# Minibinder design against a Eubacteriales NAD(FAD)-dependent dehydrogenase

The target was an NAD(FAD)-dependent dehydrogenase from Eubacteriales, or possibly one domain of it. Its site comprised strands containing a run of threonines, neighbouring loops, and a helix bearing both charged and nonpolar side chains.

Target sequence: MMQREITCIGCPMGCNLIVQIENGEVVNVSGNSCKIGIDHAKKECTNPTRIVTTTFPVLNGIYPRVAVKTAEAIPKYKIEECMKALKDVAVTAPISRGDILFRNIVQTGINIVATQSVAKK

Starting 90-residue minibinder: DKKEKFIKAIKKFFKKSGGSASVLLISGIYDFLENGKPITKKDTKGFKNYEELDDFLEDLATAIAQDVRDNDKEIAKLNDKILLELNKVD

In silico complex, binder last:
């Protein structure tokens, strides 16, 4: 049986949660004040995910870079690999907000999308 | 002082973009970059949830992308470093 202590960021209470894990599954959560803390603990301890946000260099654009993000949250353990895979990516203007700029990041099935538009010079 | 100048610059871009700024997190970013102090849960206390933090990161990335256009290359060089550290915060 493995035990982890995490802080719930899902509500203003900020409860410290004690999570008991057996065979890769959450079997008990304590210290929570509400259902949100239980759901947060299960996600964080079994399959924690986050949106990854970064920028890409832009060729021939009015800005030298464009802000991008993963279209959906990806597993946290893949974040460093994701950033490495995107390190050398460059894109060419024009770029429209929502454009897919990189597909299937780190074999997640999730695309990288522009969060801003960059017009051509 | 350098820290105040950094905070002002980032807040200026947030105003132009219509986003909101977290002075606490911006200050934590500066301390991470200048002094190697890790970004922690204390620095994210002002956020209600991960969605609000993700919205802030999206606005910060936009500010960084546009700031490099204005020849502030030092902020651009630190872009990936800042975002990687922030993406790791619980």
């Amino acid at each position: 049986m493995m035990q982890r202590e995490i802080t719930c960021i899902g509500c203003p209470m900020g409860c410290n949660l004690i999570v008991q894990i057996e065979n890769g599954e959450v079997v008990n959560v304590s210290g929570n004040s509400c259902k949100i803390g239980i759901d947060h603990a299960k996600k964080e301890c079994t399959n924690p995910t986050r949106i990854v946000t970064t920028t890409f260099p832009v060729l021939n654009g009015i800005y030298p870079r464009v802000a991008v993000k993963t279209a959906e949250a990806i597993p946290k353990y893949k974040i460093e690999e994701c950033m490495k895979a995107l390190k050398d990516v460059a894109v060419t203007a024009p770029i429209s907000r929502g454009d897919i700029l990189f597909r299937n990041i780190v074999q997640t099935g999730i695309n990288i999308v522009a969060t801003q538009s960059v017009a051509k010079k | 002082d350098k820290k105040e100048k950094f905070i002002k610059a980032i807040k200026k871009f947030f105003k132009k973009s219509g986003g909101s700024a977290s002075v606490l997190l911006i200050s934590g970013i500066y301390d991470f970059l200048e002094n190697g102090k890790p970004i922690t849960k204390k620095d994210t206390k002002g956020f209600k949830n991960y969605e609000e933090l993700d919205d802030f990161l999206e606005d910060l990335a936009t500010a960084i992308a546009q700031d490099v256009r204005d020849n502030d290359k030092e902020i651009a060089k630190l872009n990936d470093k800042i975002l990687l550290e922030l993406n790791k915060v619980d």

Structures and the effects of mutations were all predicted by computer, not measured. Each step mutated the template, meaning the best binder so far, and was compared with it.

1. Leu83Glu changed a helix 5 residue that rested against target Thr54. The variant ranked far worse than the template and could not be placed reliably on the target. Burying a charge in place of a nonpolar side chain was probably costly.

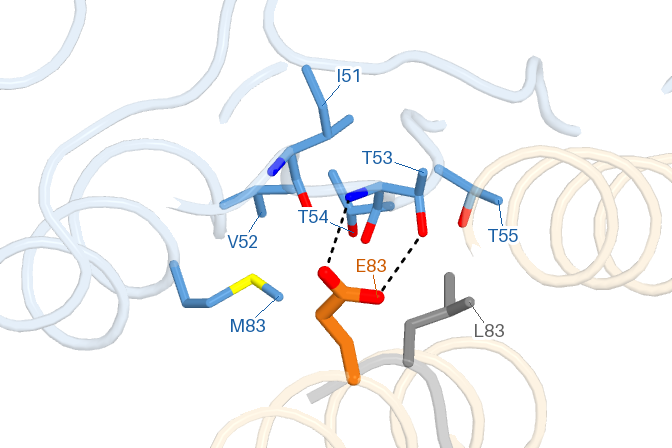
Leu83Glu near target Thr53, Thr54 and Met83, with the old side chain gray, the new one orange and target residues blue. Throughout, dashed lines are the polar contacts of just the one model drawn; a bond that most other predictions lack is treated as absent in the text.

2. Glu58Met/Gln66Leu/Asp80Asn altered helices 4 and 5. Glu58 had formed a salt bridge with target Lys69 and touched Thr115, Gln66 had lain against target Tyr63, and Asp80 had grazed target Thr54 and Met83. The design scored far below the template. Its pose was uncertain, and no single mutation could be blamed.

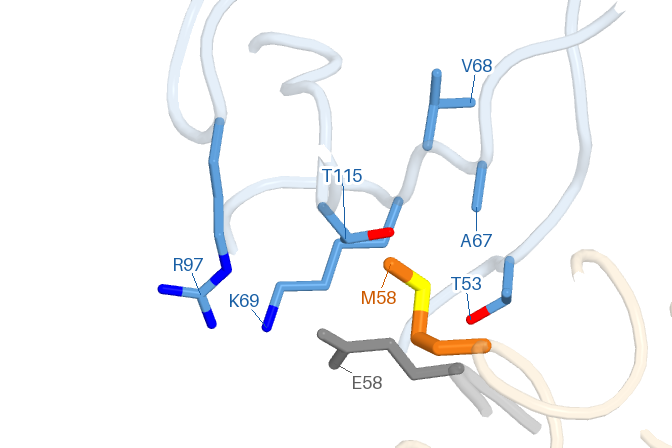
Glu58Met, overlaid on the earlier pose, near target Lys69 and Thr115.

3. Asn79Leu replaced a helix 5 residue that lay against target Thr55 and hydrogen-bonded to it. The variant ranked better and became the template. Leu79 only brushed Thr55, while binder Asn71 gained a hydrogen bond to target Arg65 and binder Leu57 left target Thr53. Leucine favors helices more than asparagine does, so it may have steadied helix 5.

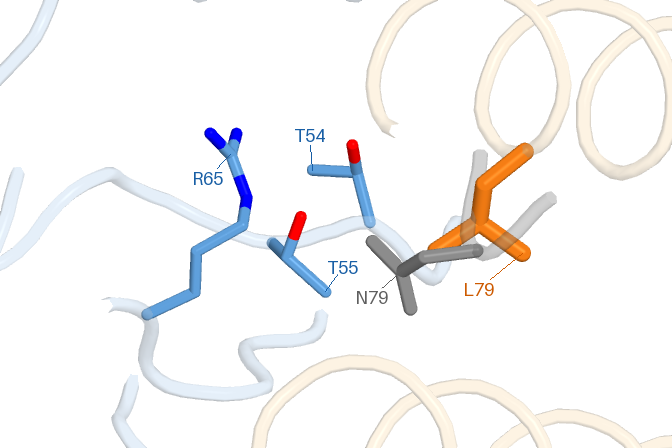
Asn79Leu beside target Thr54, Thr55 and Arg65.

4. Asp80Ala shortened a helix 5 side chain that now hydrogen-bonded to target Thr54 and leaned on Met83. A weaker binder was expected. Alanine kept only a faint contact with target Met83, suggesting that a methyl group was too small to engage this spot.

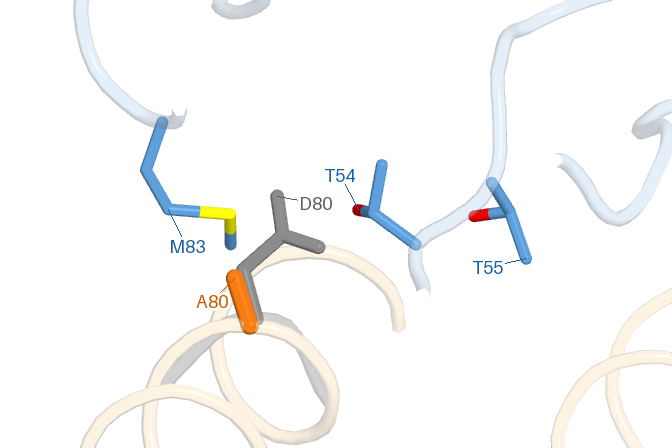
Asp80Ala with target Thr54, Thr55 and Met83.

5. Ala61Gly removed a helix 4 methyl group that lightly touched target Thr53, Thr54, Thr55 and Ala67. It scored below the template. Only the light contacts with Thr55 and Ala67 remained, and glycine's flexibility may also have loosened the helix.

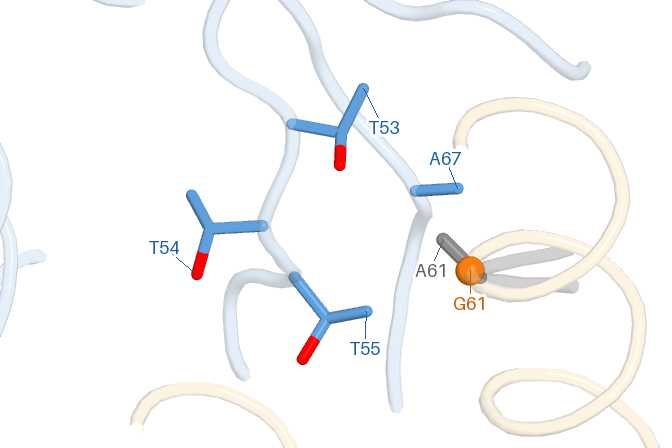
Ala61Gly facing target Thr53, Thr54, Thr55 and Ala67.

6. Glu58Gln neutralized the helix 4 residue that paired with target Lys69 and touched Thr115. The ranking hardly moved, and Glu58 was retained. Glutamine settled against target Thr53 instead, so the salt bridge appeared dispensable.

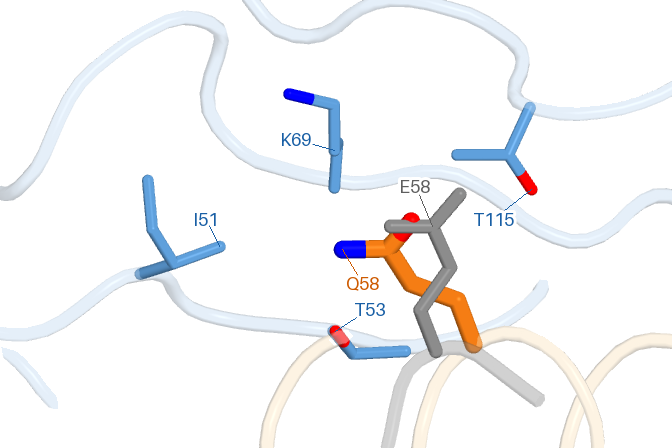
Glu58Gln among target Thr53, Lys69 and Thr115.

7. Tyr30Leu changed a helix 2 residue with no lasting target contact. The design scored above the template and replaced it. Leucine made no lasting contact either, so the interface did not explain the gain; an effect on the binder's own fold was possible.

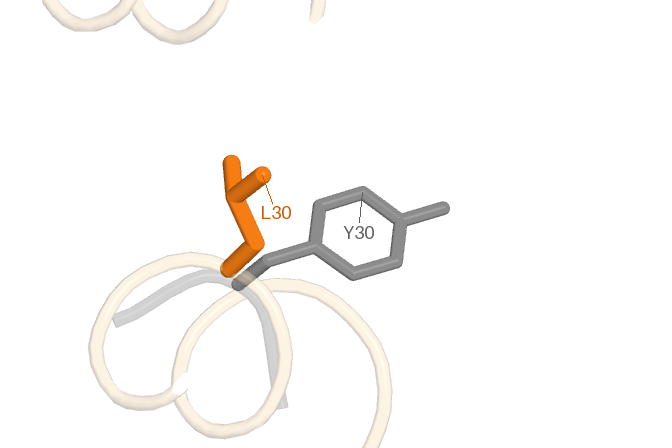
Tyr30Leu, with the old binder overlaid on the new pose and no target residue close enough to draw.

8. Asp54Glu/Thr62Ile/Asn87Gln enlarged three side chains. In helix 4, Asp54 had formed a salt bridge with target Arg50 and touched Ile51, and Thr62 had met target Gln116. In helix 5, Asn87 had touched target Ile79 and made a backbone hydrogen bond to Arg50. The result was expected to be a stronger binder and became the template. Glu54 traded its salt bridge for a hydrogen bond to the backbone of target Ile51, and Ile62 spread across target Ala67, Thr115 and Gln116. Gln87 contacted target Val52 and Ile79 and bonded to the Thr53 backbone. Target Arg50 gained a hydrogen bond from binder Tyr50 and lost one from the backbone of binder Leu86. Longer reach probably helped, though this step did not separate the contributions.

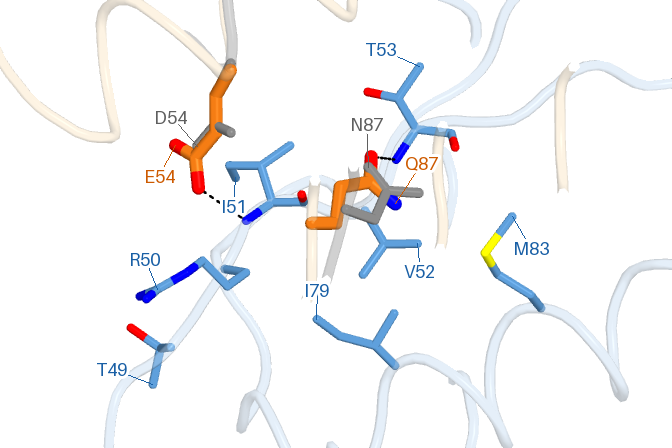
Asn87Gln and Asp54Glu around target Arg50, Ile51, Val52, Thr53 and Ile79.

9. Gln87Asn reverted the residue touching target Val52, Ile79 and the Thr53 backbone. It ranked worse. Asparagine kept only Ile79, and binder Ala76 lost touch with target Arg65. Glutamine's extra methylene likely supplied the reach for the backbone bond, supporting a role for it in step 8.

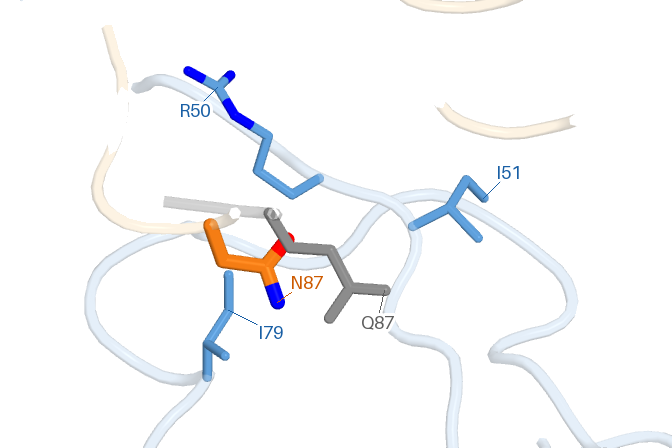
Gln87Asn near target Arg50, Ile51 and Ile79.

10. Ile62Glu put a charge where isoleucine covered target Ala67, Thr115 and Gln116. It scored about level with the template and was not adopted. Glutamate still touched Ala67 and Gln116 and hydrogen-bonded to Thr115, while binder Leu83 left target Thr53. This partly polar patch seemed to accept either chemistry.

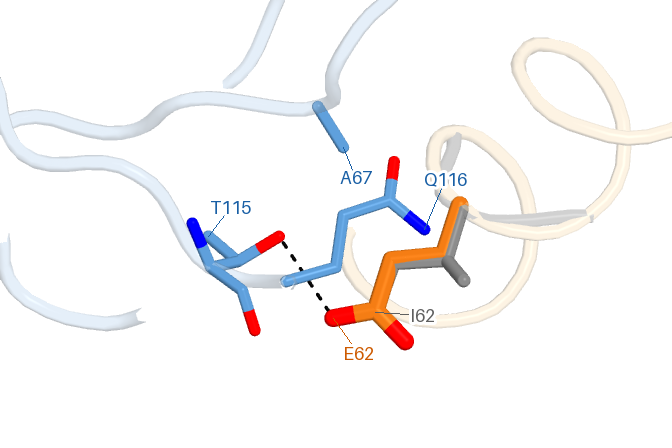
Ile62Glu against target Ala67, Thr115 and Gln116.

11. Ile62Tyr/Val89Glu/Asp90Glu changed that same isoleucine and the binder's tail, where Val89 had skimmed target Arg50 and Lys76 and Asp90 had paired with Lys76. A much weaker binder was predicted. Tyr62 touched only target Gln116, Glu89 found no stable partner, and binder Leu83 left target Thr53. Glu90 formed salt bridges with target Arg50 and Lys76 but sat near Glu44. Poor fit of the ring or repulsion between acids could have been responsible.

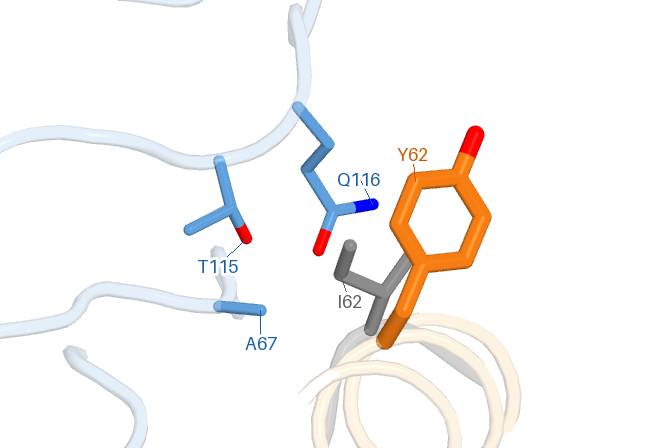
Ile62Tyr beside target Ala67, Thr115 and Gln116.

12. Leu83Phe enlarged the helix 5 residue now resting on target Thr53. The variant scored below the template. Phenylalanine kept that contact, but binder Tyr50 lost its bond to target Arg50, Ile62 left target Thr115, and Leu79 replaced Ala76 against target Arg65. The ring may have shifted how both helices sat.

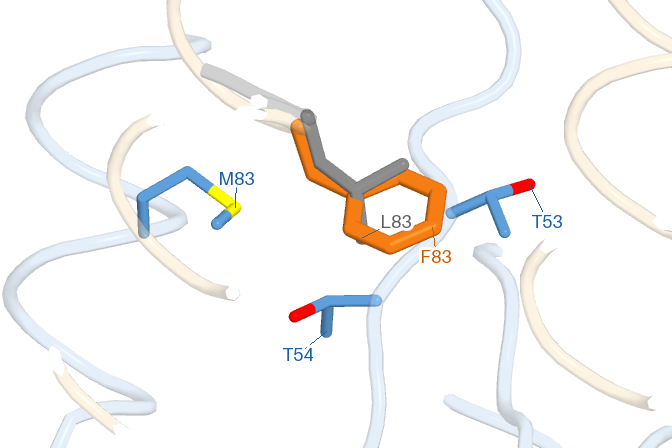
Leu83Phe with target Thr53, Thr54 and Met83.

13. Gln87Glu added a charge to the side chain meeting target Val52, Ile79 and the Thr53 backbone. Predicted binding was essentially unchanged, and Gln87 stayed. Glutamate preserved the Val52 and Thr53 contacts and made a backbone hydrogen bond to target Arg50, which lost its bond to binder Tyr50. Length apparently mattered more than charge.

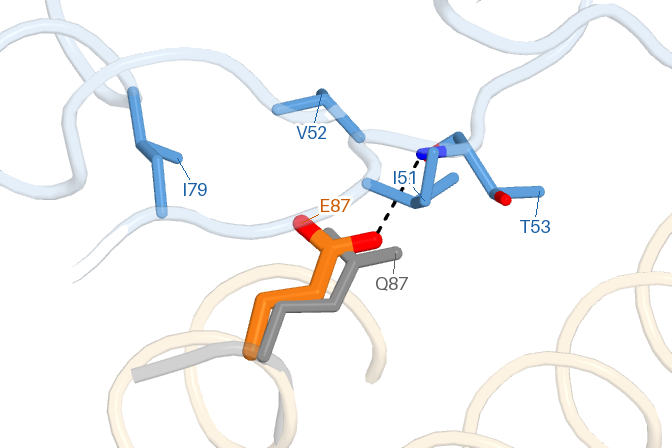
Gln87Glu near target Val52, Thr53 and Ile79.

14. Lys88Ser trimmed a helix 5 residue that formed a salt bridge with target Glu80, touched Ile79 and made a backbone hydrogen bond to Lys76. It ranked alongside the template, which was kept. Only the backbone bond survived, and binder Leu83 left target Thr53. The lysine side chain therefore seemed to add little.

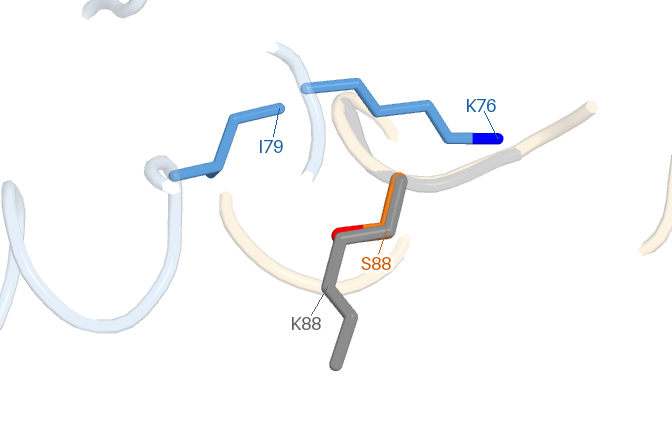
Lys88Ser beside target Lys76 and Ile79.

15. Asp80Leu placed a nonpolar group where aspartate bonded to target Thr54 and touched Met83. It ranked far worse. Leucine kept Met83 but could not make the hydrogen bond. Binder Asn49 and Tyr50 picked up target Gly10 and Ile9, while hydrogen bonds to target Arg50 and Arg65 disappeared, suggesting a less favorable seating.

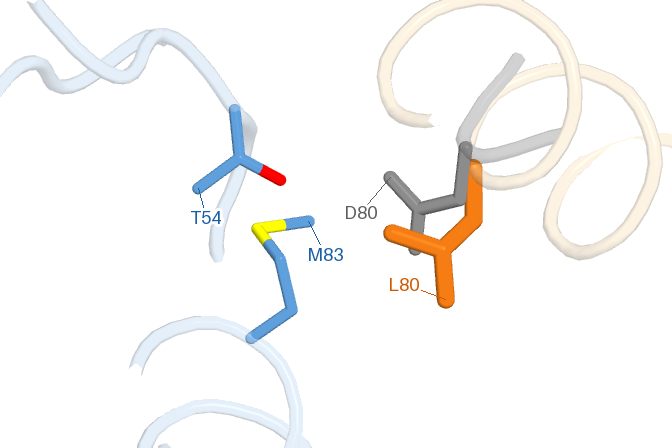
Asp80Leu facing target Thr54 and Met83.

16. Ile62Glu/Asp80His/Leu83Phe replaced residues that contacted, respectively, the target's Ala67, Thr115 and Gln116 patch, its Thr54 and Met83, and its Thr53. The design roughly tied with the template and was not carried forward. Glu62 bonded to target Thr115, and Phe83 covered target Thr53 and Thr54. His80 touched target Met83 and Lys87 and bonded to the Met83 backbone, while binder Asn71 gained target Pro57 and Pro64. These contacts may have offset the cost of Phe83 seen in step 12, but histidine was not tested alone.

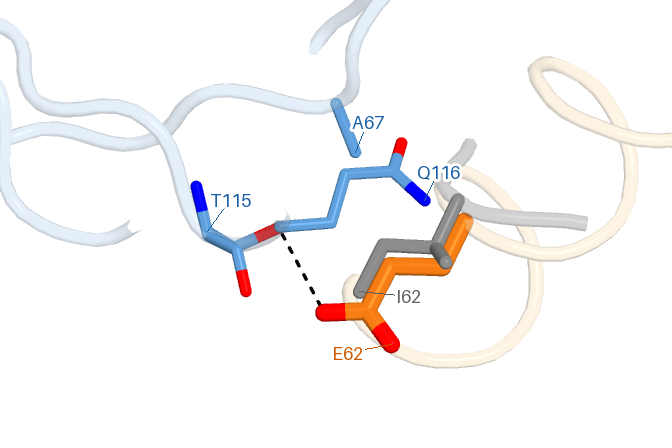
Ile62Glu in the triple mutant, with target Ala67, Thr115 and Gln116.

17. Leu84Ala cut back a helix 5 side chain lying against target Glu80 and Met83. The variant was expected to be a far weaker binder. Alanine reached only Met83, so leucine's bulk was probably needed to cover the target helix.

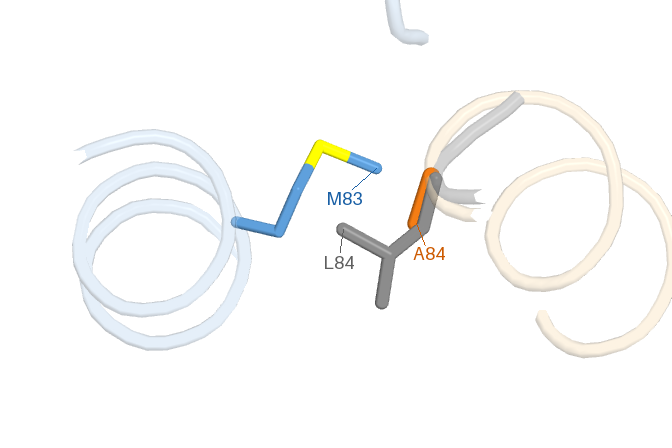
Leu84Ala next to target Met83.

18. Asp80Asn neutralized the residue that bonded to target Thr54 and touched Met83. It scored far below the template. Both contacts persisted, while binder Leu83 moved from target Thr53 to Thr54 and binder Leu79 settled on target Thr55. The contacts did not explain so large a drop. Loss of charge might have mattered, although the histidine combination in step 16 had managed without it.

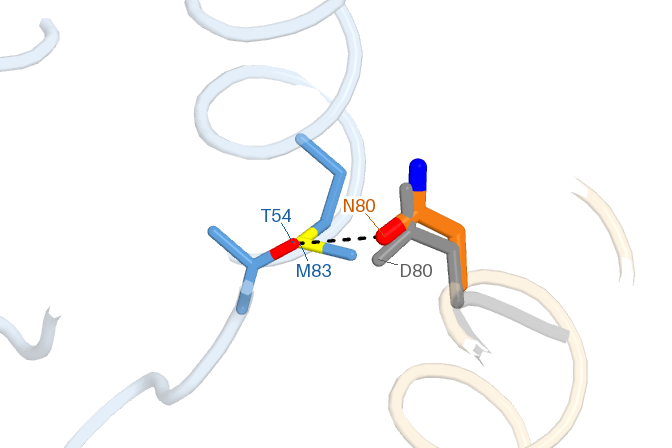
Asp80Asn with target Thr54 and Met83.

The best design came from step 8 and carried Tyr30Leu/Asp54Glu/Thr62Ile/Asn79Leu/Asn87Gln. It ranked far better than the start, and its interface was predicted with confidence.

Final sequence: DKKEKFIKAIKKFFKKSGGSASVLLISGILDFLENGKPITKKDTKGFKNYEELEDFLEDLAIAIAQDVRDNDKEIAKLLDKILLELQKVD

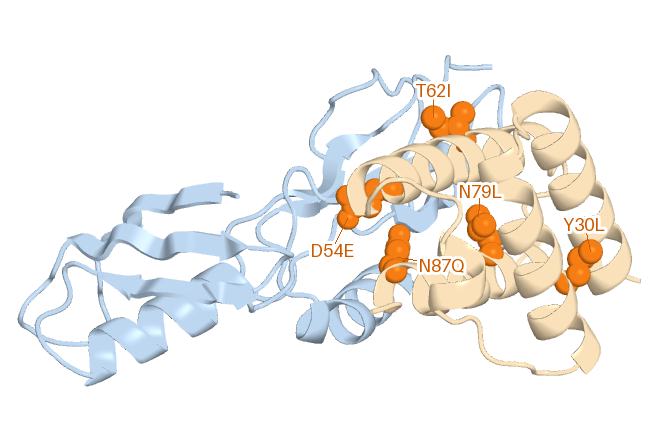
The final complex, with the target pale blue, the binder pale orange and side chains that differ from the start as orange spheres.

The predictions favored a binder that laid helices 4 and 5 across the site. On helix 5, they preferred aspartate at 80 against target Thr54, leucine at 83 against target Thr53, and leucine at 84 against the target helix. Position 87 did best with glutamine or glutamate, long enough to reach the target's Thr53 backbone. Leucine was also favored at binder positions 30 and 79, despite little or no target contact.

On helix 4, alanine was preferred to glycine at 61, and Glu54 reached the target backbone, though it was never tested alone. Position 58 accepted glutamate or glutamine and position 62 isoleucine or glutamate, much as position 88 on helix 5 accepted lysine or serine. The predictions disfavored lone changes to alanine, leucine or asparagine at binder position 80, glutamate or phenylalanine at 83, alanine at 84 and asparagine at 87, as well as tyrosine at 62 combined with a more acidic tail.